# Nanobody mutations at the interface with ThiS

The starting design was a nanobody against the thiamine biosynthesis protein ThiS from Lederbergia lenta.

Target sequence: MQIVLNGKMQEIPIEVTRVKELIHFLSLNKDLAIVEQNGRILGRSEWSEMEITDNDHFEIVQFVGGG

Starting nanobody: QVQLQESGGGLVQAGGSLRLSCAASGSTFSFSIGGWYRQAPGKEREFVAGILRGGGTIYADSVKGRFTISRDNAKNTVYLQMNSLKPEDTAVYYCAVAERIPGVIFNLGTGEWDYWGQGTQVTVSS

Predicted complex (target, then binder):
């Protein structure tokens, strides 16, 4: 299954079907990540319920550092 | 190529409000992430707030609930609404933008930003 992640095509495993699983697949810290799906900001409580559709557009970023 | 110009700084009494603006000029420029930093005399520049193209935001703990970052994508402009200002907020405020985020990790250190503004002074009197 393919998605567009931060402007680039990204292949993801077929078993990754929810946003929470995508965050885990990307090895991101759920407490530091911001997720937008098709232009909508998702709250962390939504990640387990939101399904991923083929060719979805994600903007996902984890902020780190400060120096 | 790209130039950032901050505006809206000034002198304000504690408890007051200011709204900072940062306009990006460049005929084809579009940025994925915008942010605000501040630097008080004798201190290191510190992160204040950041905003993604779609409106996702992040704030430093010291400003949560008091400051609001926003953006107008049509104008390539980033704003910072600062409410309930404290003397500790006194600093030169800098805007910064990055055109793209490589991968999914963004380091808030100064090396990740493509362009920086010149800064605008905010002074909060007690």
């Amino acid at each position: 299954m393919q998605i567009v992640l931060n402007g680039k095509m990204q292949e993801i495993p077929i078993e990754v079907t929810r946003v929470k699983e995508l965050i885990h697949f990307l090895s991101l810290n759920k407490d530091l990540a911001i997720v937008e799906q098709n232009g909508r900001i998702l709250g962390r409580s939504e990640w387990s319920e939101m399904e991923i559709t083929d060719n979805d557009h994600f903007e996902i970023v984890q902020f780190v550092g400060g120096g | 190529q790209v130039q950032l110009q901050e505006s809206g700084g000034g002198l304000v009494q504690a408890g007051g409000s200011l709204r900072l603006s940062c306009a990006a000029s460049g005929s084809t420029f579009s940025f994925s992430i915008g942010g605000w930093y501040r630097q008080a005399p004798g201190k290191e520049r510190e992160f204040v707030a950041g905003i993604l193209r779609g409106g996702g935001t992040i704030y430093a703990d010291s400003v949560k609930g008091r400051f609001t970052i926003s953006r107008d994508n049509a104008k390539n402009t980033v704003y910072l609404q600062m409410n309930s200002l404290k003397p500790e907020d006194t600093a030169v405020y800098y805007c910064a933008v990055a055109e793209r985020i490589p991968g999914v990790i963004f380091n808030l250190g100064t090396g990740e930003w493509d362009y920086w503004g010149q800064g605008t002074q905010v002074t909060v009197s007690s």

Residues are numbered sequentially along each chain, without an antibody scheme. All structures and binding effects here are model predictions, not experimental findings.

CDR3 lay along a target strand, with Val104, Phe106 and Leu108 hydrogen bonding backbone to backbone with the target's Gln62 and Val64. The binder's Ile33, Ile58, Phe106 and Leu108 gathered around target Phe63. In CDR2, the backbone of Gly54, Gly55 and Gly56 hydrogen bonded to target Glu36.

Each mutant was made from the best design so far and compared with it.

## Ile33 to Lys and Asn107 to Ile

Predicted binding deteriorated after these mutations. Ile33 had touched target Phe63 and Asn107 target Val64, but the mutant could not be placed reliably. A charge beside the aromatic ring may have been costly, though neither change was tested alone.

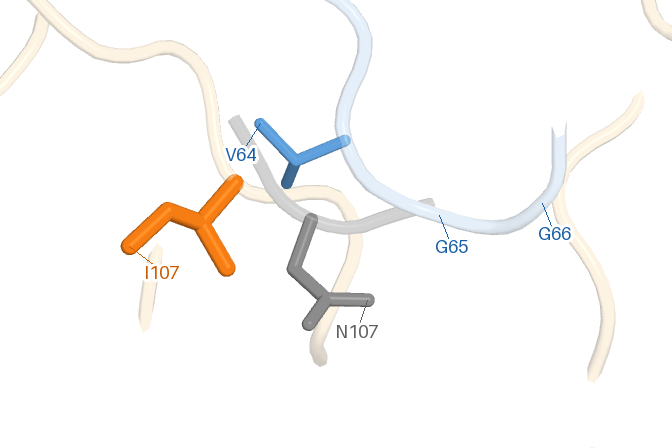
Asn107 to Ile near target Val64, Gly65 and Gly66, with the old side chain gray, the new one orange and the target blue. Here and below, any dashes link polar atoms that lie close in one sampled model; only those that persist from model to model count as bonds in the text.

## Leu52 to Ala and Gly56 to Ala

When this pair was modeled, the complex was destabilized. Leu52 had rested against the target's Ile34, Glu36 and Val61, while Gly56 bonded to Glu36. The new arrangement was uncertain, but shortening the leucine plausibly removed useful nonpolar contact.

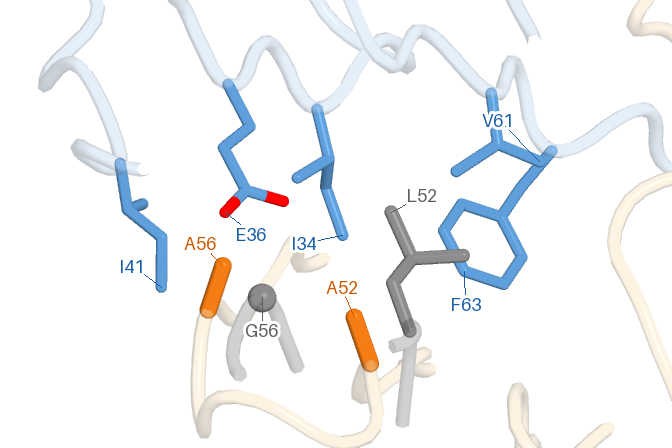
Leu52 to Ala and Gly56 to Ala, with target Ile34, Glu36 and Val61.

## Gly55 to Asp and Ile101 to Asn

In predicted binding, these were neither a gain nor a loss. Asp55 lost the hydrogen bond to target Glu36, and Asn101 left target Val61 to graze Asn6. The nanobody shifted, and new contacts, including its Phe47 with target Phe63 and Ile58 with target Ile34, may have compensated. Neither mutation was kept.

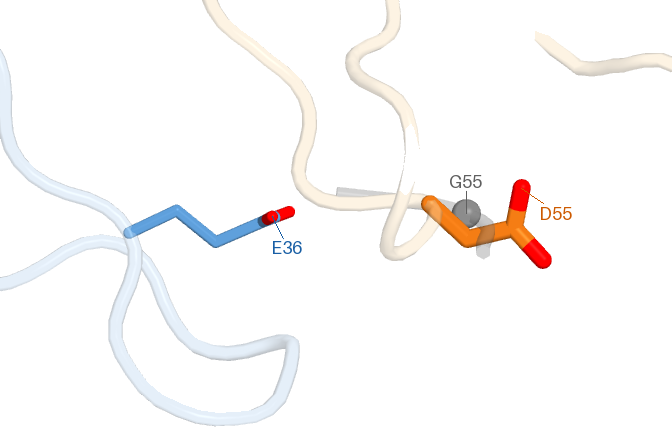
Gly55 to Asp beside target Glu36, with the old binder superimposed on the new pose.

## Leu52 to Phe and Gly54 to Thr

These mutations weakened predicted binding. No dependable placement emerged to compare with the old contacts around target Glu36. Both added bulk, which may have crowded this part of CDR2.

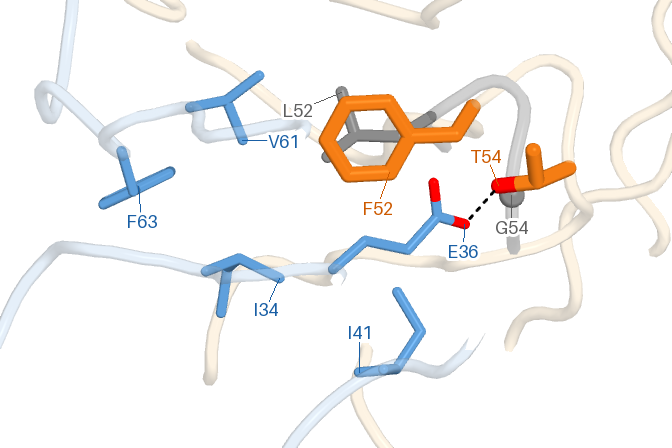
Leu52 to Phe and Gly54 to Thr, with target Ile34, Glu36 and Val61.

## Val104 to Leu

Predicted binding remained comparable after this mutation. Leucine preserved the backbone bond to target Gln62 and the contact with Leu5, while trading Leu28 for Leu26. This nonpolar patch apparently accepted either side chain, and valine stayed.

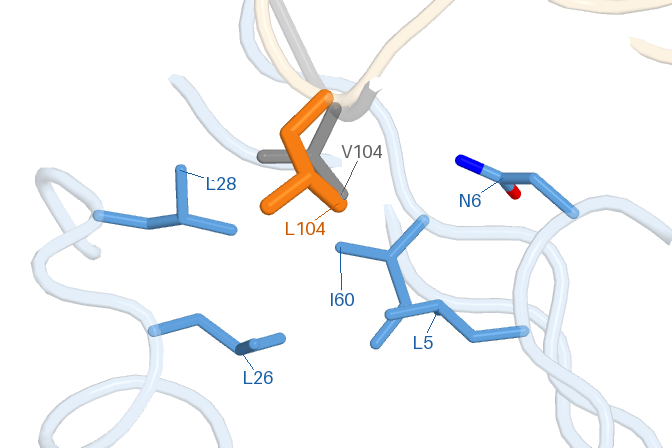
Val104 to Leu among target Leu5, Leu26 and Leu28.

## Leu108 to Ile

Modeling this mutation destabilized the complex. Leucine had leaned on target Phe63 and paired with the Val64 backbone, whereas the mutant's position was uncertain. The residues are equal in size, so shape probably mattered: isoleucine branches closer to the backbone.

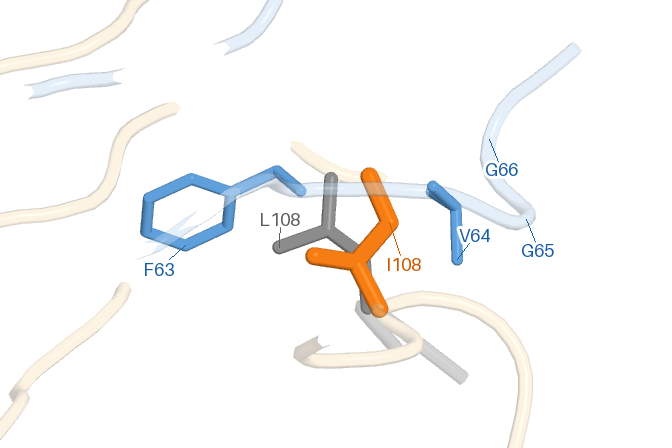
Leu108 to Ile beside target Phe63 and Val64.

## Gly56 to Ser and Ile58 to Tyr

For predicted binding, this pair was a large improvement, and it became the best design so far. Ser56 retained the backbone bond to target Glu36 and added a side-chain hydrogen bond, a natural match of hydroxyl and carboxylate. Tyr58 took over the contact with target Phe63, offering an aromatic ring.

Elsewhere, binder Ser32 bonded to target Glu59, and binder Arg100 reached target Asn6 and Gly7. The credit could not be divided between the mutations.

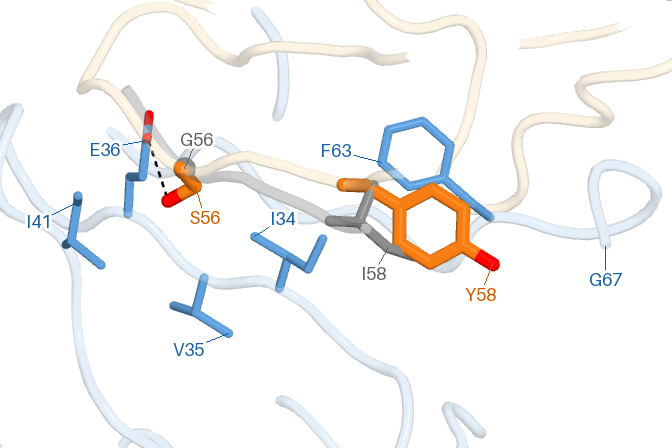
Gly56 to Ser and Ile58 to Tyr, with target Ile34, Glu36 and Phe63.

## Ile33 to Leu

This mutation greatly strengthened predicted binding and was carried forward. Both residues touched target Phe63, and binder Ile105 now reached target Leu28. Meanwhile, binder Arg53 lost a salt bridge to target Glu59, and binder Arg100 and Gly103 lost their hold on target Asn6. Leucine may have fitted the ring better, but the contacts did not explain so large a gain.

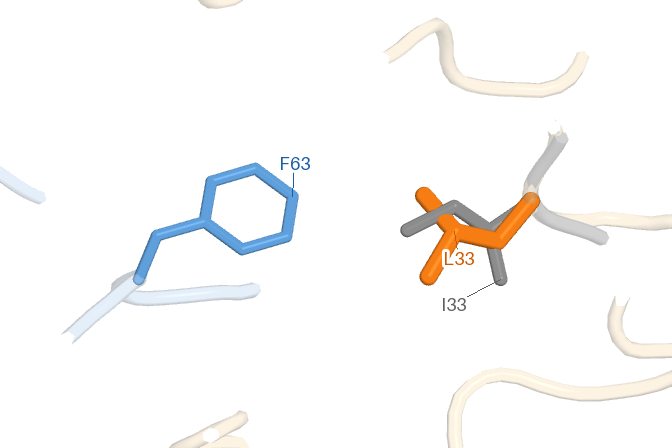
Ile33 to Leu against target Phe63.

## Gly55 to Ala

Binding was predicted to deteriorate after this mutation. The backbone bond to target Glu36 survived, although binder Ile105 lost contact with target Gln62. Glycine's flexibility may have suited this loop, but the contacts gave no clear cause.

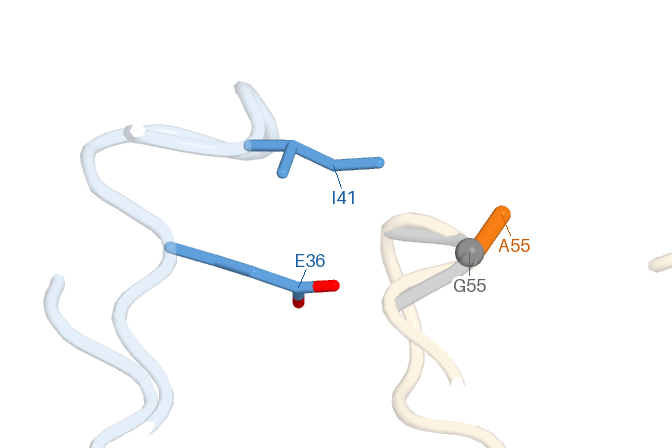
Gly55 to Ala near target Glu36 and Ile41.

## Ser56 to Met and Leu108 to Trp

With this pair modeled, the complex was strongly destabilized. Met56 gave up serine's bonds to target Glu36 and only brushed Ile34, while binder Gly54 and Gly55 also let go of Glu36. Trp108 preserved leucine's contacts and added target Gly65, suggesting that the damage lay mainly in CDR2.

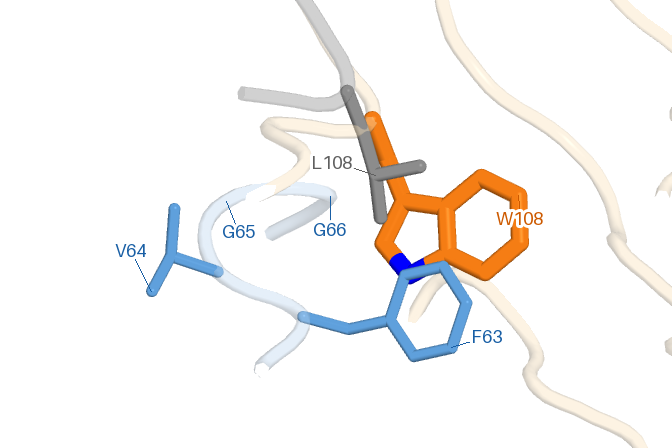
Leu108 to Trp alongside target Phe63, Val64, Gly65 and Gly66.

## Ser32 to Phe and Ser56 to Ala

These were a large step backward in predicted binding. Phe32 lay against target Asn6 and Glu59 but lost serine's hydrogen bond to Glu59. Ala56 retained the backbone bond to target Glu36 and touched Ile41, but lost the side-chain bond. Either missing hydroxyl could have been responsible, and the return of binder Arg53's salt bridge did not make up the difference.

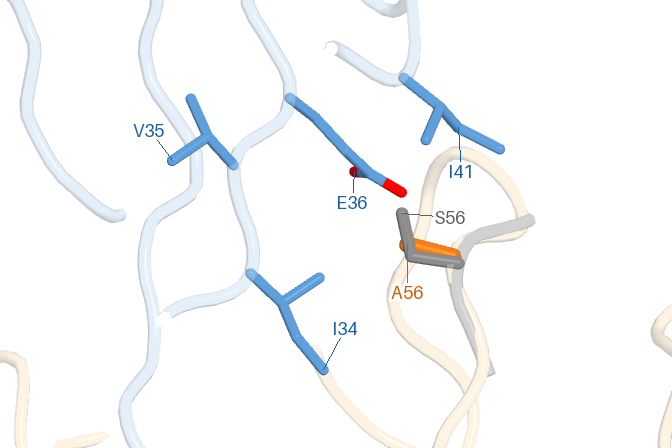
Ser56 to Ala near target Glu36 and Ile41.

## Arg53 to Thr and Asn107 to Ser

This pair sharply weakened predicted binding. Arg53 had only skimmed target Glu36 and Glu59, and Asn107 had rested on target Val64. Losing a positive charge near those acids may have hurt, but without a trustworthy pose the cause remained open.

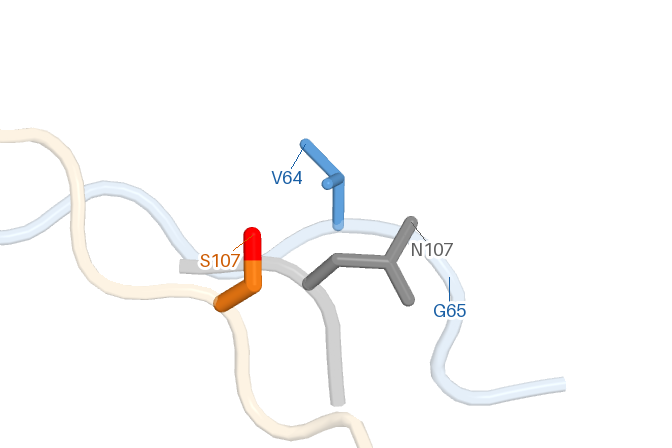
Asn107 to Ser near target Val64 and Gly65, with the mutant superimposed on the earlier design's pose.

## Ser56 to Met

Predicted binding deteriorated greatly after this mutation alone. Methionine settled against target Ile34 and Ile41 and abandoned Glu36, as did binder Leu52. Nonpolar contact seemed a poor substitute for serine's hydrogen bonds. This change could therefore account for the earlier loss alongside Trp108.

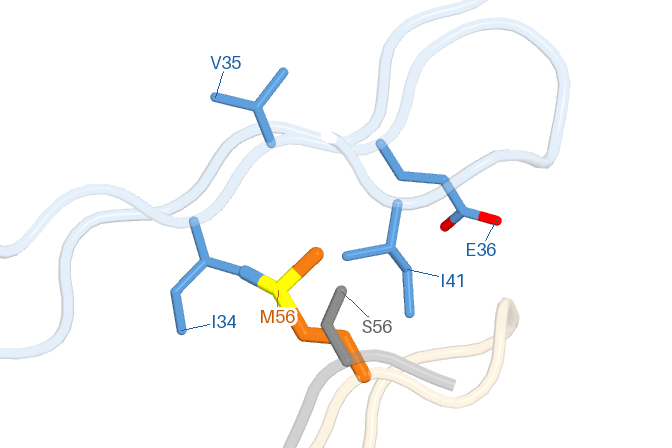
Ser56 to Met among target Ile34, Glu36 and Ile41.

## Gly55 to Trp and Gly103 to Tyr

When these were modeled, the complex was heavily destabilized. Gly55 had bonded to target Glu36, and Gly103 had sat lightly against target Asn6, Ile60 and Val61. The mutant had no convincing placement, perhaps because one or both rings lacked room.

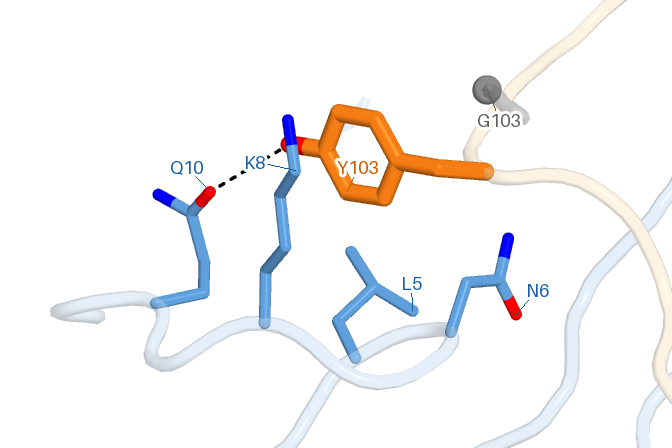
Gly103 to Tyr near target Leu5, Asn6, Lys8 and Gln10.

## Tyr58 to Leu

In predicted binding, this was a step backward. In the best design so far, tyrosine spanned target Ile34 and Phe63. Leucine reached only Phe63, and binder Leu52 lost its contact with that ring. The longer aromatic side chain apparently covered this surface better.

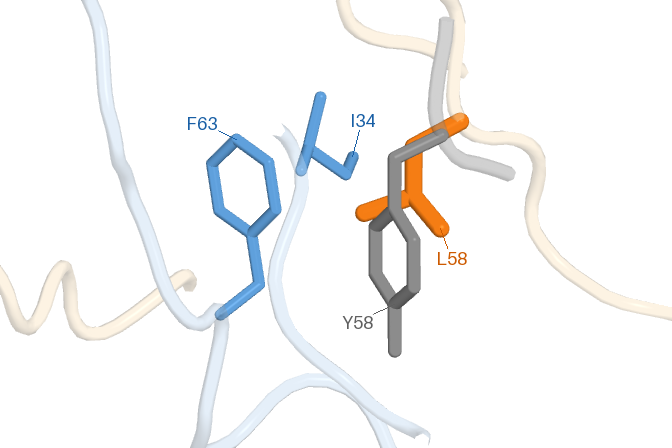
Tyr58 to Leu beside target Ile34 and Phe63.

## Gly109 to Pro

This mutation left predicted binding about as it was. Glycine had grazed target Val64 and Gly65, while proline rested on Gly65 and binder Ile101 picked up target Glu59. This edge of the interface seemed to tolerate a rigid residue without benefiting, so glycine stayed.

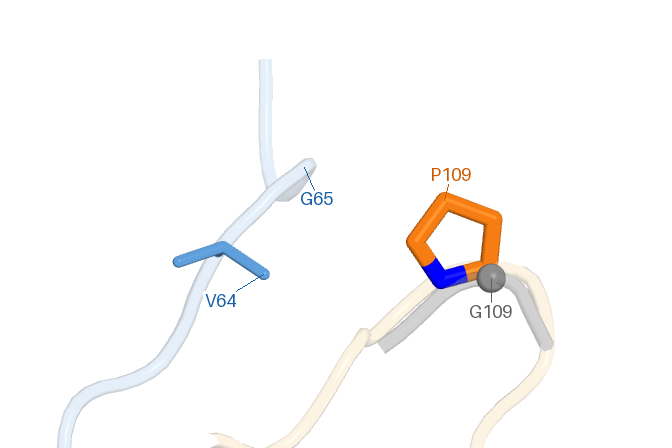
Gly109 to Pro near target Val64 and Gly65.

## Tyr58 to Phe and Leu108 to Phe

Predicted binding deteriorated markedly after these mutations. Phe58 held target Phe63 but lost Ile34, hinting that tyrosine's hydroxyl contributed reach. Phe108 retained target Phe63 and the Val64 backbone bond but exchanged Gly66 for Gly65. Either change could have driven the loss.

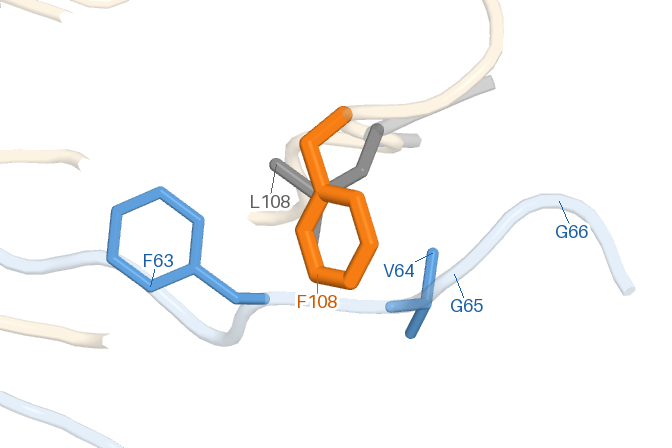
Leu108 to Phe alongside target Phe63, Val64, Gly65 and Gly66.

## Ile101 to Val and Leu108 to Asn

Modeling this pair greatly destabilized the complex. Ile101 had touched target Asn6 and Val61, and Leu108 target Phe63 and Gly66. The mutant's position was unresolved, but a shorter side chain and a polar one could both have reduced nonpolar contact.

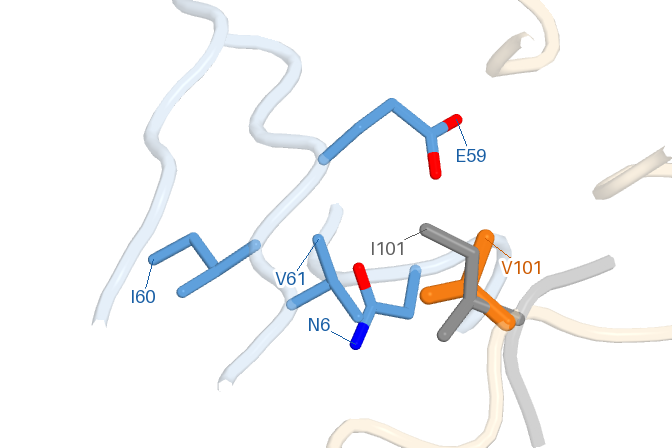
Ile101 to Val near target Asn6, Glu59, Ile60 and Val61.

## The final design and what ThiS wants

The best design overall carried Ile33 to Leu, Gly56 to Ser and Ile58 to Tyr. It was predicted to bind far better than the start, with a confidently modeled interface.

Final nanobody: QVQLQESGGGLVQAGGSLRLSCAASGSTFSFSLGGWYRQAPGKEREFVAGILRGGSTYYADSVKGRFTISRDNAKNTVYLQMNSLKPEDTAVYYCAVAERIPGVIFNLGTGEWDYWGQGTQVTVSS

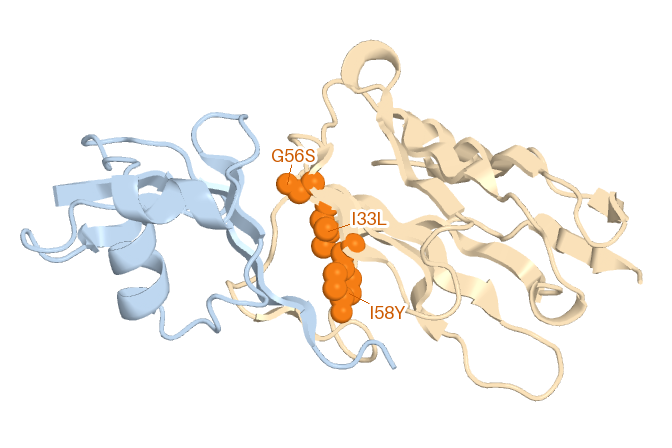
The whole final complex, with the target pale blue, the binder pale orange and the changed side chains as orange spheres.

The predictions favored a CDR3 whose backbone paired with target Gln62 and Val64, with valine or leucine at binder position 104 facing the nonpolar patch at target Leu5. Around target Phe63, they favored a closely fitted hydrophobic cluster of binder Leu33, Leu52, Tyr58, Phe106 and Leu108. Shape mattered, since leucine beat isoleucine at both 33 and 108, and tyrosine beat leucine at 58.

At target Glu36, they favored small hydrogen-bonding partners, namely binder Gly54, Gly55 and Ser56. Binder Ser32 offered a similar hydroxyl to target Glu59, though its contribution was never isolated.

The clearest changes to avoid were methionine at 56, alanine at 55, leucine at 58 and isoleucine at 108. Bulky replacements for the interface glycines and polar residues beside target Phe63 also fared poorly, but were tested only in pairs. A salt bridge from binder Arg53 to target Glu59 appeared in several mutants predicted to bind more weakly, so it did not look worth pursuing at the expense of the fit around target Glu36 and Phe63.